# A minibinder for a putative pre-16S rRNA nuclease

The target was a putative bacterial pre-16S rRNA nuclease.

Target sequence: MPLTKGRKYPKLGDMKGRILAVDYGERRVGLALSDPLGITAQGLETVEVNSLKEAISTIKRLLVEHDVKEVVVGHPRNMDGTEGEAAVRVSRFAHTLERETGLRVKLWDERLTSVAALRAMHEMDVKIKGRKGKLDSIAATMILQSYLNFIRRDRGG

Starting binder: ESIEEKKIKINEKGIKFFKKVRKLFKKKGREEAFNLLKKEFDFASKEIKKIGNPFLEDHLFSLLYLFYEVLKDLPPQ

Modelled complex:
């Protein structure tokens, strides 16, 4: 059942900022955006990039377009908890973005999300039909939904 | 065992299970693969509910979402 309908509905411009999730890769950047209430994640179209600089520039445009107040980036640690080359690359991206925007950029451990399973499927050369970058968009969605579920359930603590 | 360790183990079991789903898909097609997926999810959901931890329930649902999206779009082969 939905929550009570007696609450005054906020005007469109009163909704506070969204959270953007990023599945950062060297050639493709998977993206997802929270709804204005921060409850659900929705995948955005994956962006192709040729450099870190291009990725940062693209993300900065999206931050303004969607009034994003926080960014969460998937953190691809090795299963033993150590950082490999992918994790180092992601950390560099996150640091650069935080420095250039002043926004909070949170690294979110992919081992604690279903994205770890998606990564394993990719290593098995599983490919799907559809638009390019669909798996990257799915990954970003999973990162964001995991983060949203965590902060809502842990808010009382 | 921590919730984090349980999530990691669930991922590992899920990956092994998906290999079975993919193999069945190649042998008998998408509908049979979906039937296997649904059956295993129903079983796993009941087992996770016995633990009663909502973070684990959320995690299992996320895996179902992933496996469904991938299986939906697997090319014939």
């Amino acid at each position: 059942m939905p929550l009570t309908k007696g609450r005054k509905y906020p005007k469109l411009g009163d909704m506070k900022g969204r959270i953007l999730a990023v599945d950062y890769g060297e050639r493709r950047v998977g993206l997802a955006l929270s709804d204005p209430l921060g409850i659900t994640a929705q995948g955005l179209e994956t962006v192709e990039v040729n450099s870190l600089k291009e990725a940062i520039s693209t993300i900065k445009r999206l931050l303004v377009e969607h009034d994003v107040k926080e960014v969460v980036v998937g953190h691809p640690r090795n299963m033993d908890g150590t950082e490999g080359e992918a994790a180092v690359r992601v950390s560099r991206f996150a640091h650069t973005l935080e420095r250039e925007t002043g926004l909070r950029v949170k690294l979110w451990d992919e081992r604690l999300t279903s994205v770890a399973a998606l990564r394993a499927m990719h290593e098995m050369d599983v490919k799907i039909k559809g638009r390019k970058g669909k798996l990257d968009s799915i990954a970003a969605t999973m990162i964001l939904q995991s983060y949203l579920n965590f902060i809502r359930r842990d808010r009382g603590g | 065992e921590s919730i984090e360790e349980k999530k990691i183990k669930i991922n590992e079991k899920g990956i092994k299970f998906f290999k079975k789903v993919r193999k069945l898909f190649k042998k008998k097609g998408r509908e049979e693969a979906f039937n296997l997926l649904k059956k295993e999810f129903d079983f796993a959901s009941k087992e996770i509910k016995k633990i009663g931890n909502p973070f684990l329930e959320d995690h299992l649902f996320s895996l179902l979402y992933l496996f469904y999206e991938v299986l939906k779009d697997l090319p014939p082969q």

All structures and binding outcomes here were predicted by a model, and none was measured in an assay.

## Helix 3 and the tail

Round 1 tried E69D in the binder's helix 3, where Glu69 formed a salt bridge with target Lys134 and packed against Ile138. Predicted binding was far worse than that of the parent sequence, the best design so far. The model could not place the variant reliably. Aspartate keeps the charge but is one carbon shorter, so reach may have mattered.

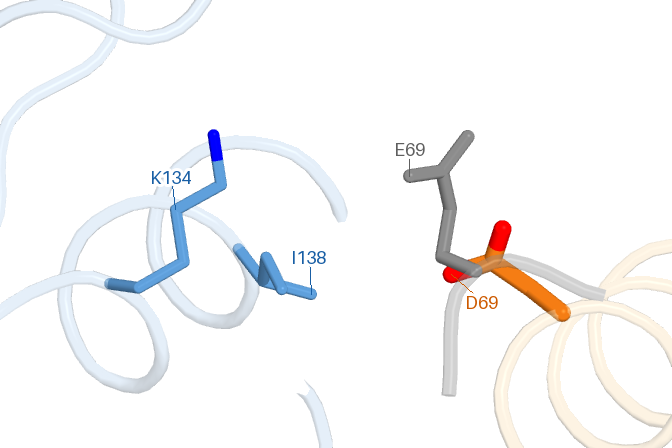
E69D near target Lys134 and Ile138, with the old side chain gray, the new one orange and target residues blue. Only one of the repeated predictions is pictured each time, with dashes for its possible hydrogen bonds; the text follows the consensus of the predictions, so the two can differ.

Round 2 paired P54E/L74V. Pro54 in helix 3 rested against target Arg153, and Leu74 in the tail loop grazed target residues 126 to 128. By the model's reckoning, this was a much weaker binder than the parent sequence. No dependable complex emerged, and neither mutation could be singled out.

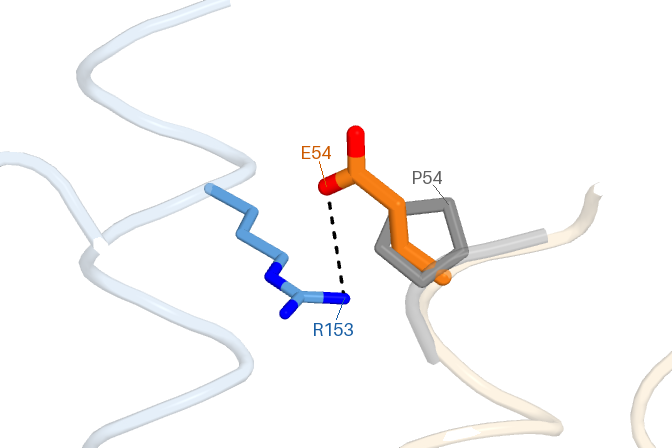
P54E beside target Arg153.

In round 3, F67I replaced a helix 3 ring that lay against target Met121. The variant was predicted to underperform the parent sequence badly. Its placement was uncertain, but a smaller, branched side chain may not cover the methionine as a flat ring does.

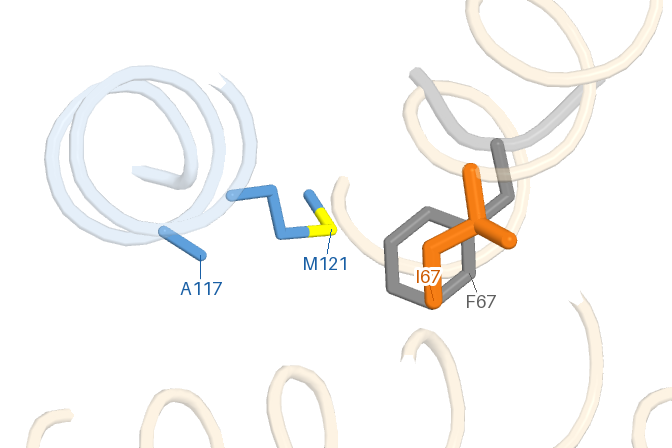
F67I with target Ala117 and Met121.

Round 4 combined K6E/D73F. Lys6 in helix 1 had no stable target contact, while Asp73, ending helix 3, touched target Ile128 and Lys129, shared a backbone hydrogen bond with Lys129 and formed a salt bridge with Lys134. Modelled binding strength seemed lower than for the parent sequence. Phe73 packed against Ile128 and Lys134 but made neither polar link, a plausible cause, although K6E was not tested separately.

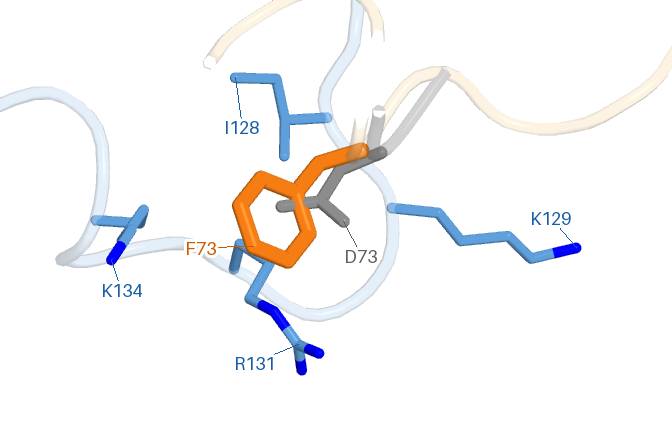
D73F among target Ile128, Lys129, Arg131 and Lys134.

## The hydrophobic center and helix 1

Round 5 introduced I15E/L66W. Ile15 in helix 1 covered target Ala117 and Ala120, and Leu66 in helix 3 sat among target Ala117, Leu118, Met121 and Met142. The binder was expected to hold on far more loosely than the parent sequence. It had no trustworthy bound structure. A charge against the alanines or a bulky indole in the leucine's space could each have been responsible.

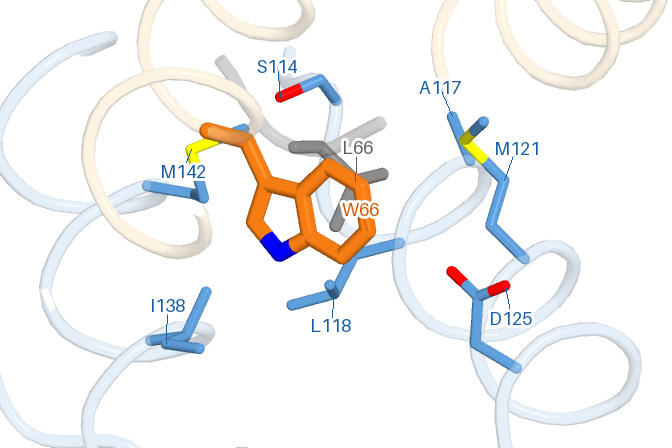
L66W amid target Ala117, Leu118, Met121 and Met142.

Round 6 applied I15V/E69K, changing the binder's contacts with that alanine pair and with target Lys134 and Ile138. The computed result was tighter binding, and this became the parent sequence. Val15 kept both alanines and added target Met124, while Lys69 only brushed Ile138. Credit could not be divided, but the salt bridge from position 69 appeared dispensable. Lysine's long chain fitted the idea that length mattered there more than charge.

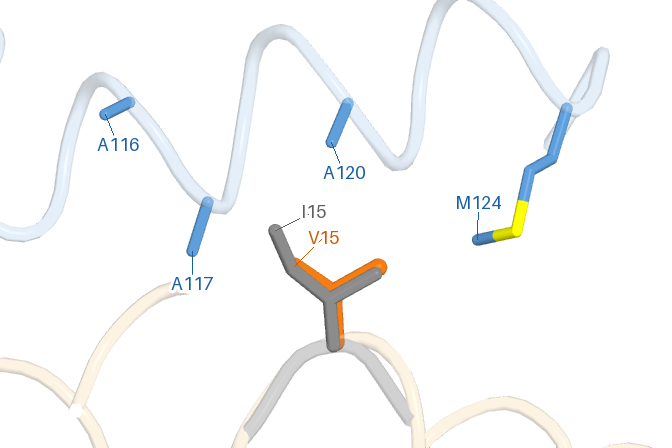
I15V facing target Ala116, Ala117, Ala120 and Met124.

Round 7 made K7M/E12Q in helix 1, where Lys7 leaned on target Leu112 and Glu12 skimmed target Met79. Predicted binding fell far below that of the parent sequence. The model settled on no reliable arrangement, and these modest original contacts did not explain so large a drop.

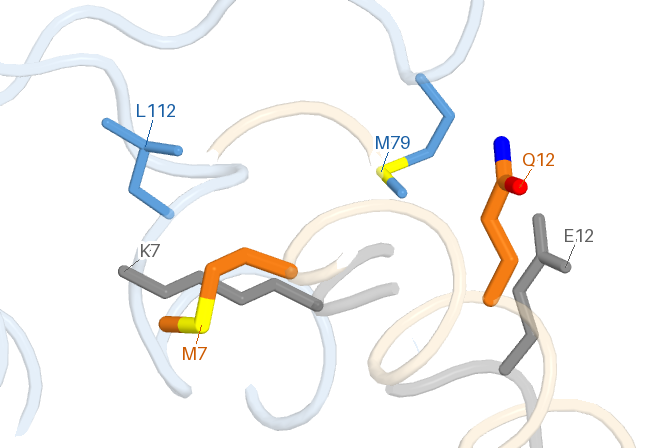
K7M/E12Q near target Met79 and Leu112.

Round 8 tested L66S/V70L. Leu66 now touched target Ser114, Ala117, Leu118 and Met142, and Val70, one turn along, touched target Met121 and Ile128. The model judged the variant a much weaker binder than the parent sequence. No convincing complex was found. Serine probably left a hydrophobic space unfilled, though crowding by Leu70 was also possible.

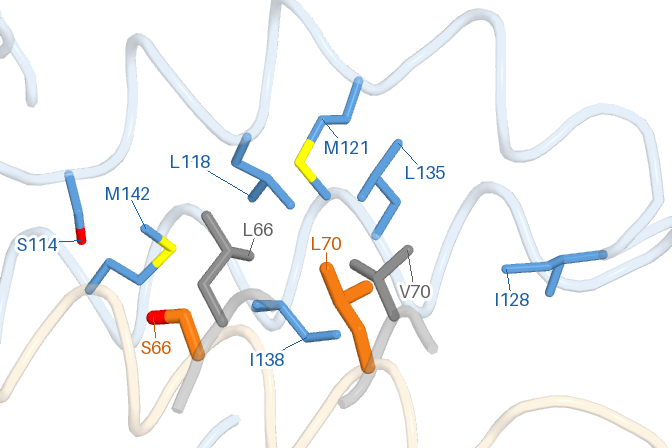
L66S/V70L with target Leu118, Met121, Ile128 and Met142.

## The rim of the interface

In round 9, L74M changed a tail residue that lightly touched target Val126, Lys127 and Lys129. The variant was predicted to outbind the parent sequence and took its place. Met74 packed against Val126, and binder Arg22 gained a hydrogen bond to the backbone of target Asp125. The flexible, unbranched chain may have fitted this target loop more closely.

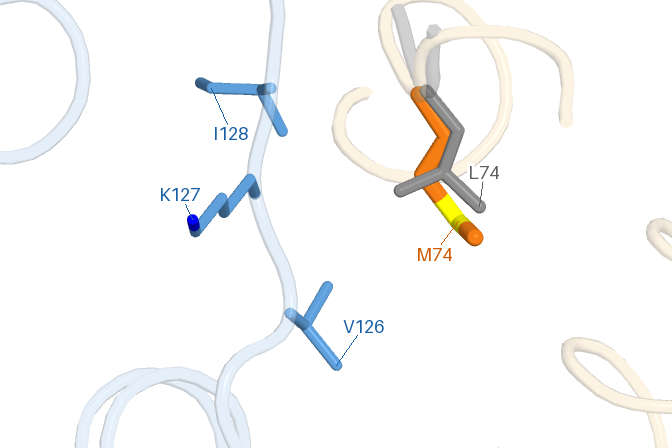
L74M alongside target Val126, Lys127 and Ile128.

Round 10 tried F55E early in helix 3, where Phe55 lay against target Phe150 and Arg153. Computed binding strength was lower than for the parent sequence. Glu55 still touched Arg153 but not Phe150, and binder Pro54 and Asp58 lost their packing on Arg153. In this design, the ring may have steadied that edge.

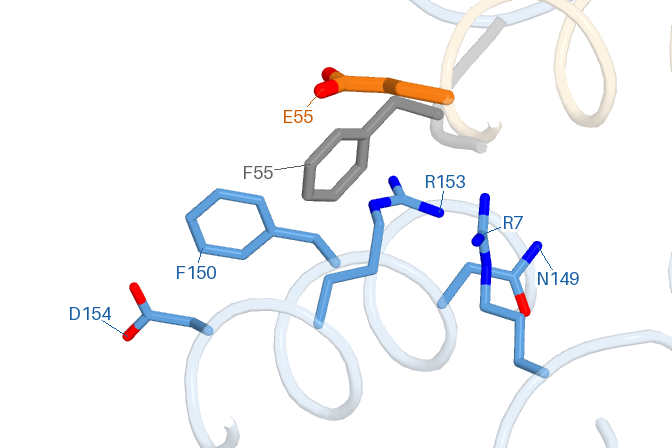
F55E near target Asn149, Phe150 and Arg153.

Round 11 joined K7L/H59M. Lys7 contacted target Leu112, and His59 in helix 3 contacted target Thr113. The modelled binder gripped more loosely than the parent sequence. Leu7 kept its partner and Met59 spread across target residues 112 to 114, but binder Asp58 lost its packing against target Asn149 and Arg153. Added packing in one place may have cost fit in another.

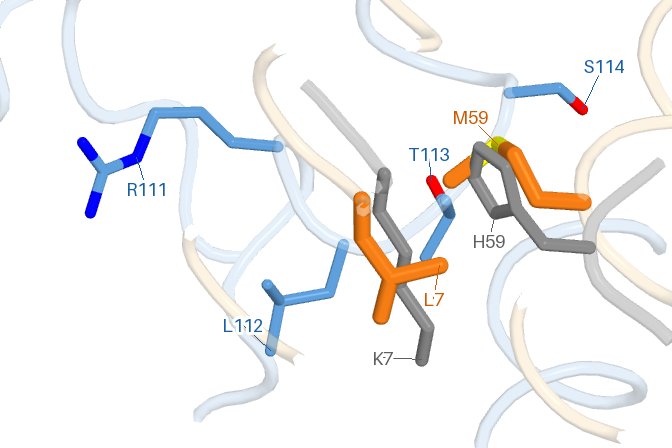
K7L/H59M beside target Leu112, Thr113 and Ser114.

Round 12 combined F55E/D73V, replacing the ring on target Phe150 and Arg153 and the aspartate linked to target Lys129 and Lys134. Much weaker binding was computed. Glu55 again missed Phe150, and Val73 touched target Ile128 and Lys134 without the hydrogen bond or salt bridge. The drop exceeded that of F55E alone, suggesting that D73V added a cost.

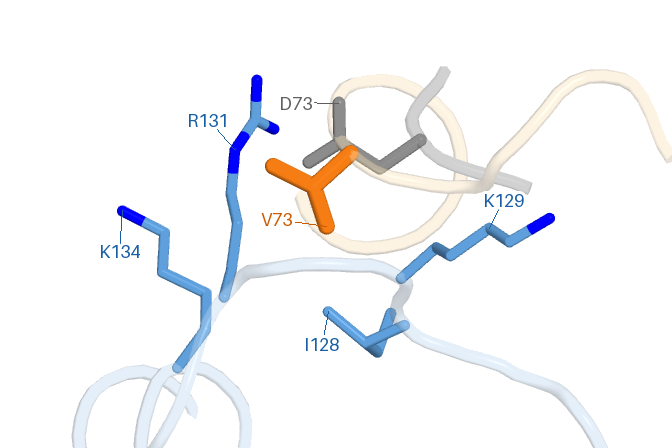
D73V with target Ile128, Lys129, Arg131 and Lys134.

Round 13 introduced E12H/P76A at residues that only grazed the target, Glu12 at Met79 and the tail's Pro76 at Lys129. Predicted binding was on par with the parent sequence, which was retained. His12 remained a glancing contact and Ala76 made no lasting one, so both positions looked peripheral.

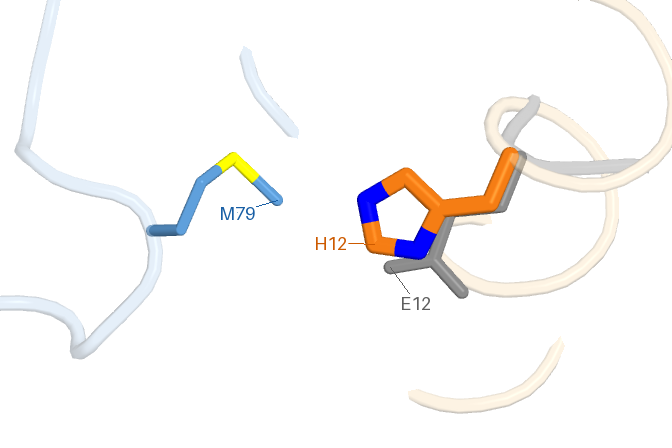
E12H near target Met79.

In round 14, P75I replaced a tail proline resting on target Lys129. The model rated the variant about as good a binder as the parent sequence, and it was not kept. Ile75 packed along target residues 127 to 129 and made a backbone hydrogen bond with Lys127, plausibly through the amide hydrogen that proline lacks. Binder Val70 and Asp73 lost contact with target Ile128, perhaps cancelling the gain.

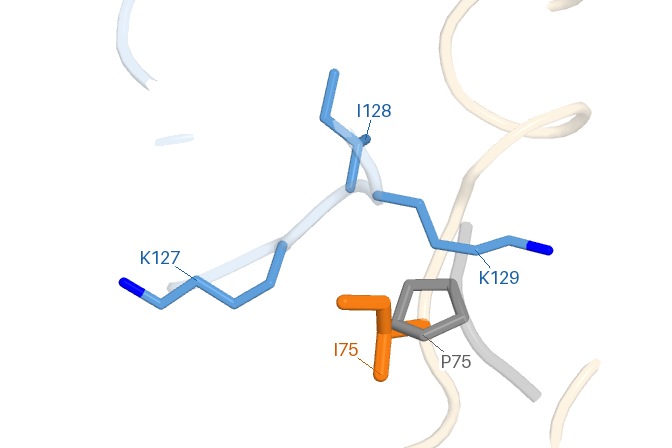
P75I along target Lys127, Ile128 and Lys129.

## Polar contacts and their surroundings

Round 15 tested D73V alone, at the aspartate that touched target Ile128 and bonded with Lys129 and Lys134. The variant was predicted to underperform the parent sequence. Val73 packed against Ile128 and Lys134, but both polar links vanished, as did binder Asn11's hydrogen bond to target Arg111. Hydrophobic packing seemed a poor substitute for a carboxylate beside these lysines.

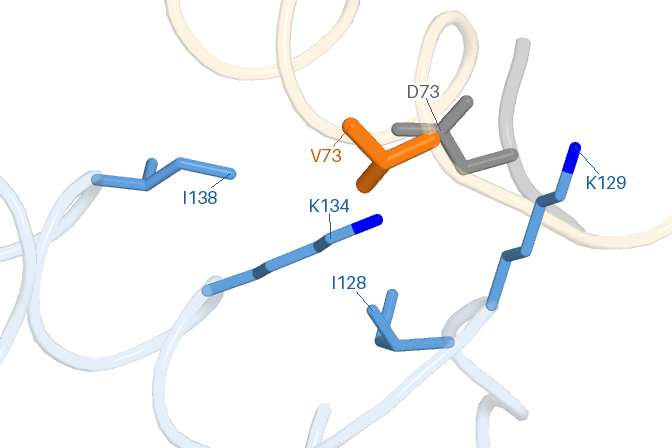
D73V among target Ile128, Lys129, Lys134 and Ile138.

Round 16 paired N11I/F55V. Asn11 in helix 1 hydrogen-bonded to the backbone of target Arg111 and Thr113, while Phe55 covered target Phe150 and Arg153. Binding strength came out lower in the model than for the parent sequence. Ile11, unable to make those bonds, packed against target Ala116 and Ala117, and Val55 hardly reached Arg153. Either loss could have explained the decline.

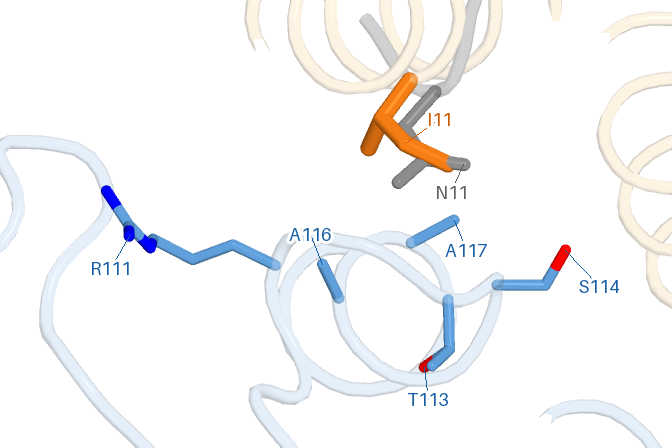
N11I near target Arg111, Thr113, Ala116 and Ala117.

Round 17 applied S62D/P75I. Ser62 in helix 3 hydrogen-bonded to target Ser114, and Pro75 rested on target Lys129. The binder was predicted to hold on more tightly than the parent sequence and replaced it. Asp62 bonded to target Asn149 instead, Ile75 repeated its earlier contacts, and binder Leu66 gained packing on target Met121 and Met142. Since P75I alone had been neutral, the gain probably came from S62D, by itself or through the pairing.

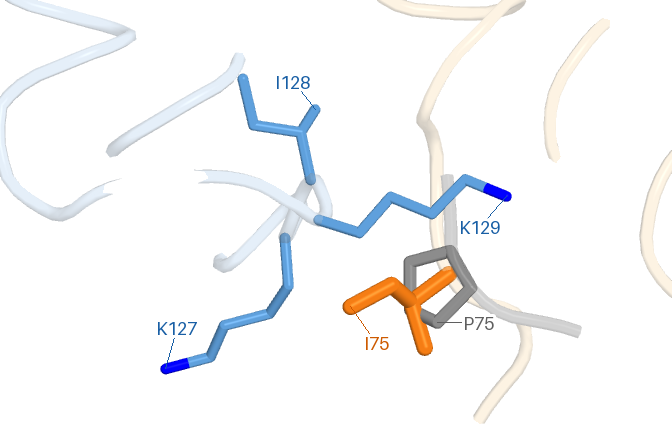
P75I beside target Lys127, Ile128 and Lys129.

In round 18, K6I changed a helix 1 residue with no persistent target contact. Computed binding was essentially unaltered, and the parent sequence stayed. Ile6 likewise stayed clear of the target, which probably explained the indifference.

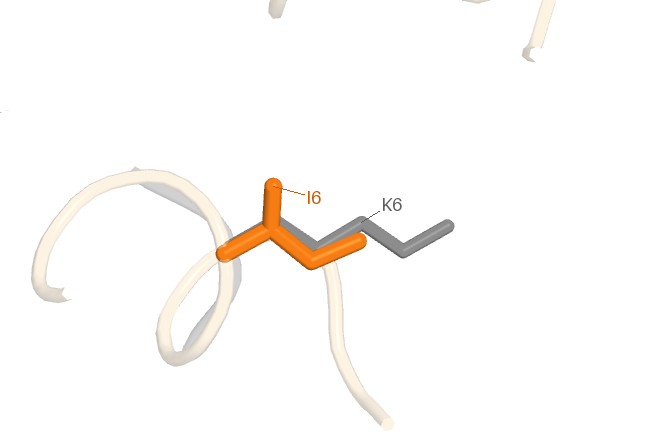
K6I, with no target residue close enough to draw.

Round 19 combined K7I/F55E, at the binder's contacts with target Leu112 and with Phe150 and Arg153. Predicted binding was about level with the parent sequence, which again stayed. Ile7 kept Leu112 and Glu55 kept only Arg153. F55E had been costly earlier, so K7I or the mutations adopted in round 17 may have compensated.

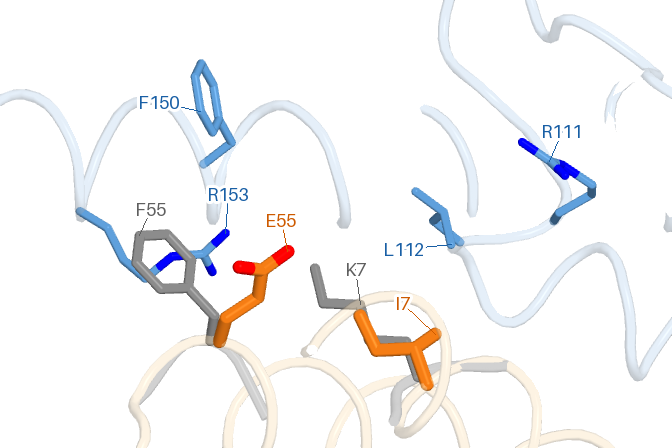
K7I/F55E with target Arg111, Leu112, Phe150 and Arg153.

## The whole interface

The best design came from round 17 and carried I15V/S62D/E69K/L74M/P75I. It had a confidently modelled interface and was predicted to bind far better than the starting binder.

Final binder: ESIEEKKIKINEKGVKFFKKVRKLFKKKGREEAFNLLKKEFDFASKEIKKIGNPFLEDHLFDLLYLFYKVLKDMIPQ

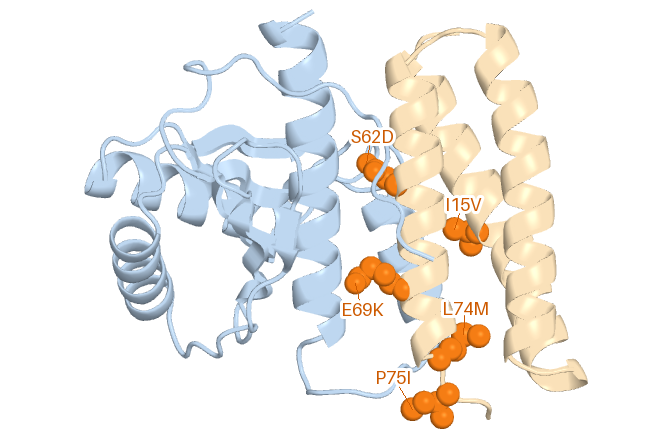
The final complex, with the target pale blue, the binder pale orange and side chains that differ from the start as orange spheres.

The predictions favored a closely fitted hydrophobic center over target Ala117, Leu118, Ala120, Met121 and Met142, supplied by binder Val15, Phe18, Leu66, Phe67 and Val70. Variants that lost the ring at 67, resized 66 or put a charge at 15 fared very poorly, though the latter two changes were only tested in pairs.

Around that center, the model preferred polar side chains with specific partners: binder Asn11 for the backbone of target Arg111 and Thr113, Asp62 for target Asn149, and Asp73 for target Lys134. Hydrophobic replacements at 11 and 73 appeared only in variants with weaker predicted binding. Binder position 69 accepted a long side chain of either charge, but not aspartate.

At the edges, the predictions favored binder Met74 against target Val126, accepted Ile75 along target Lys127 to Lys129, and left Phe55 the safer choice against target Phe150. Changes at binder positions 6, 12 and 76 brought no predicted gain.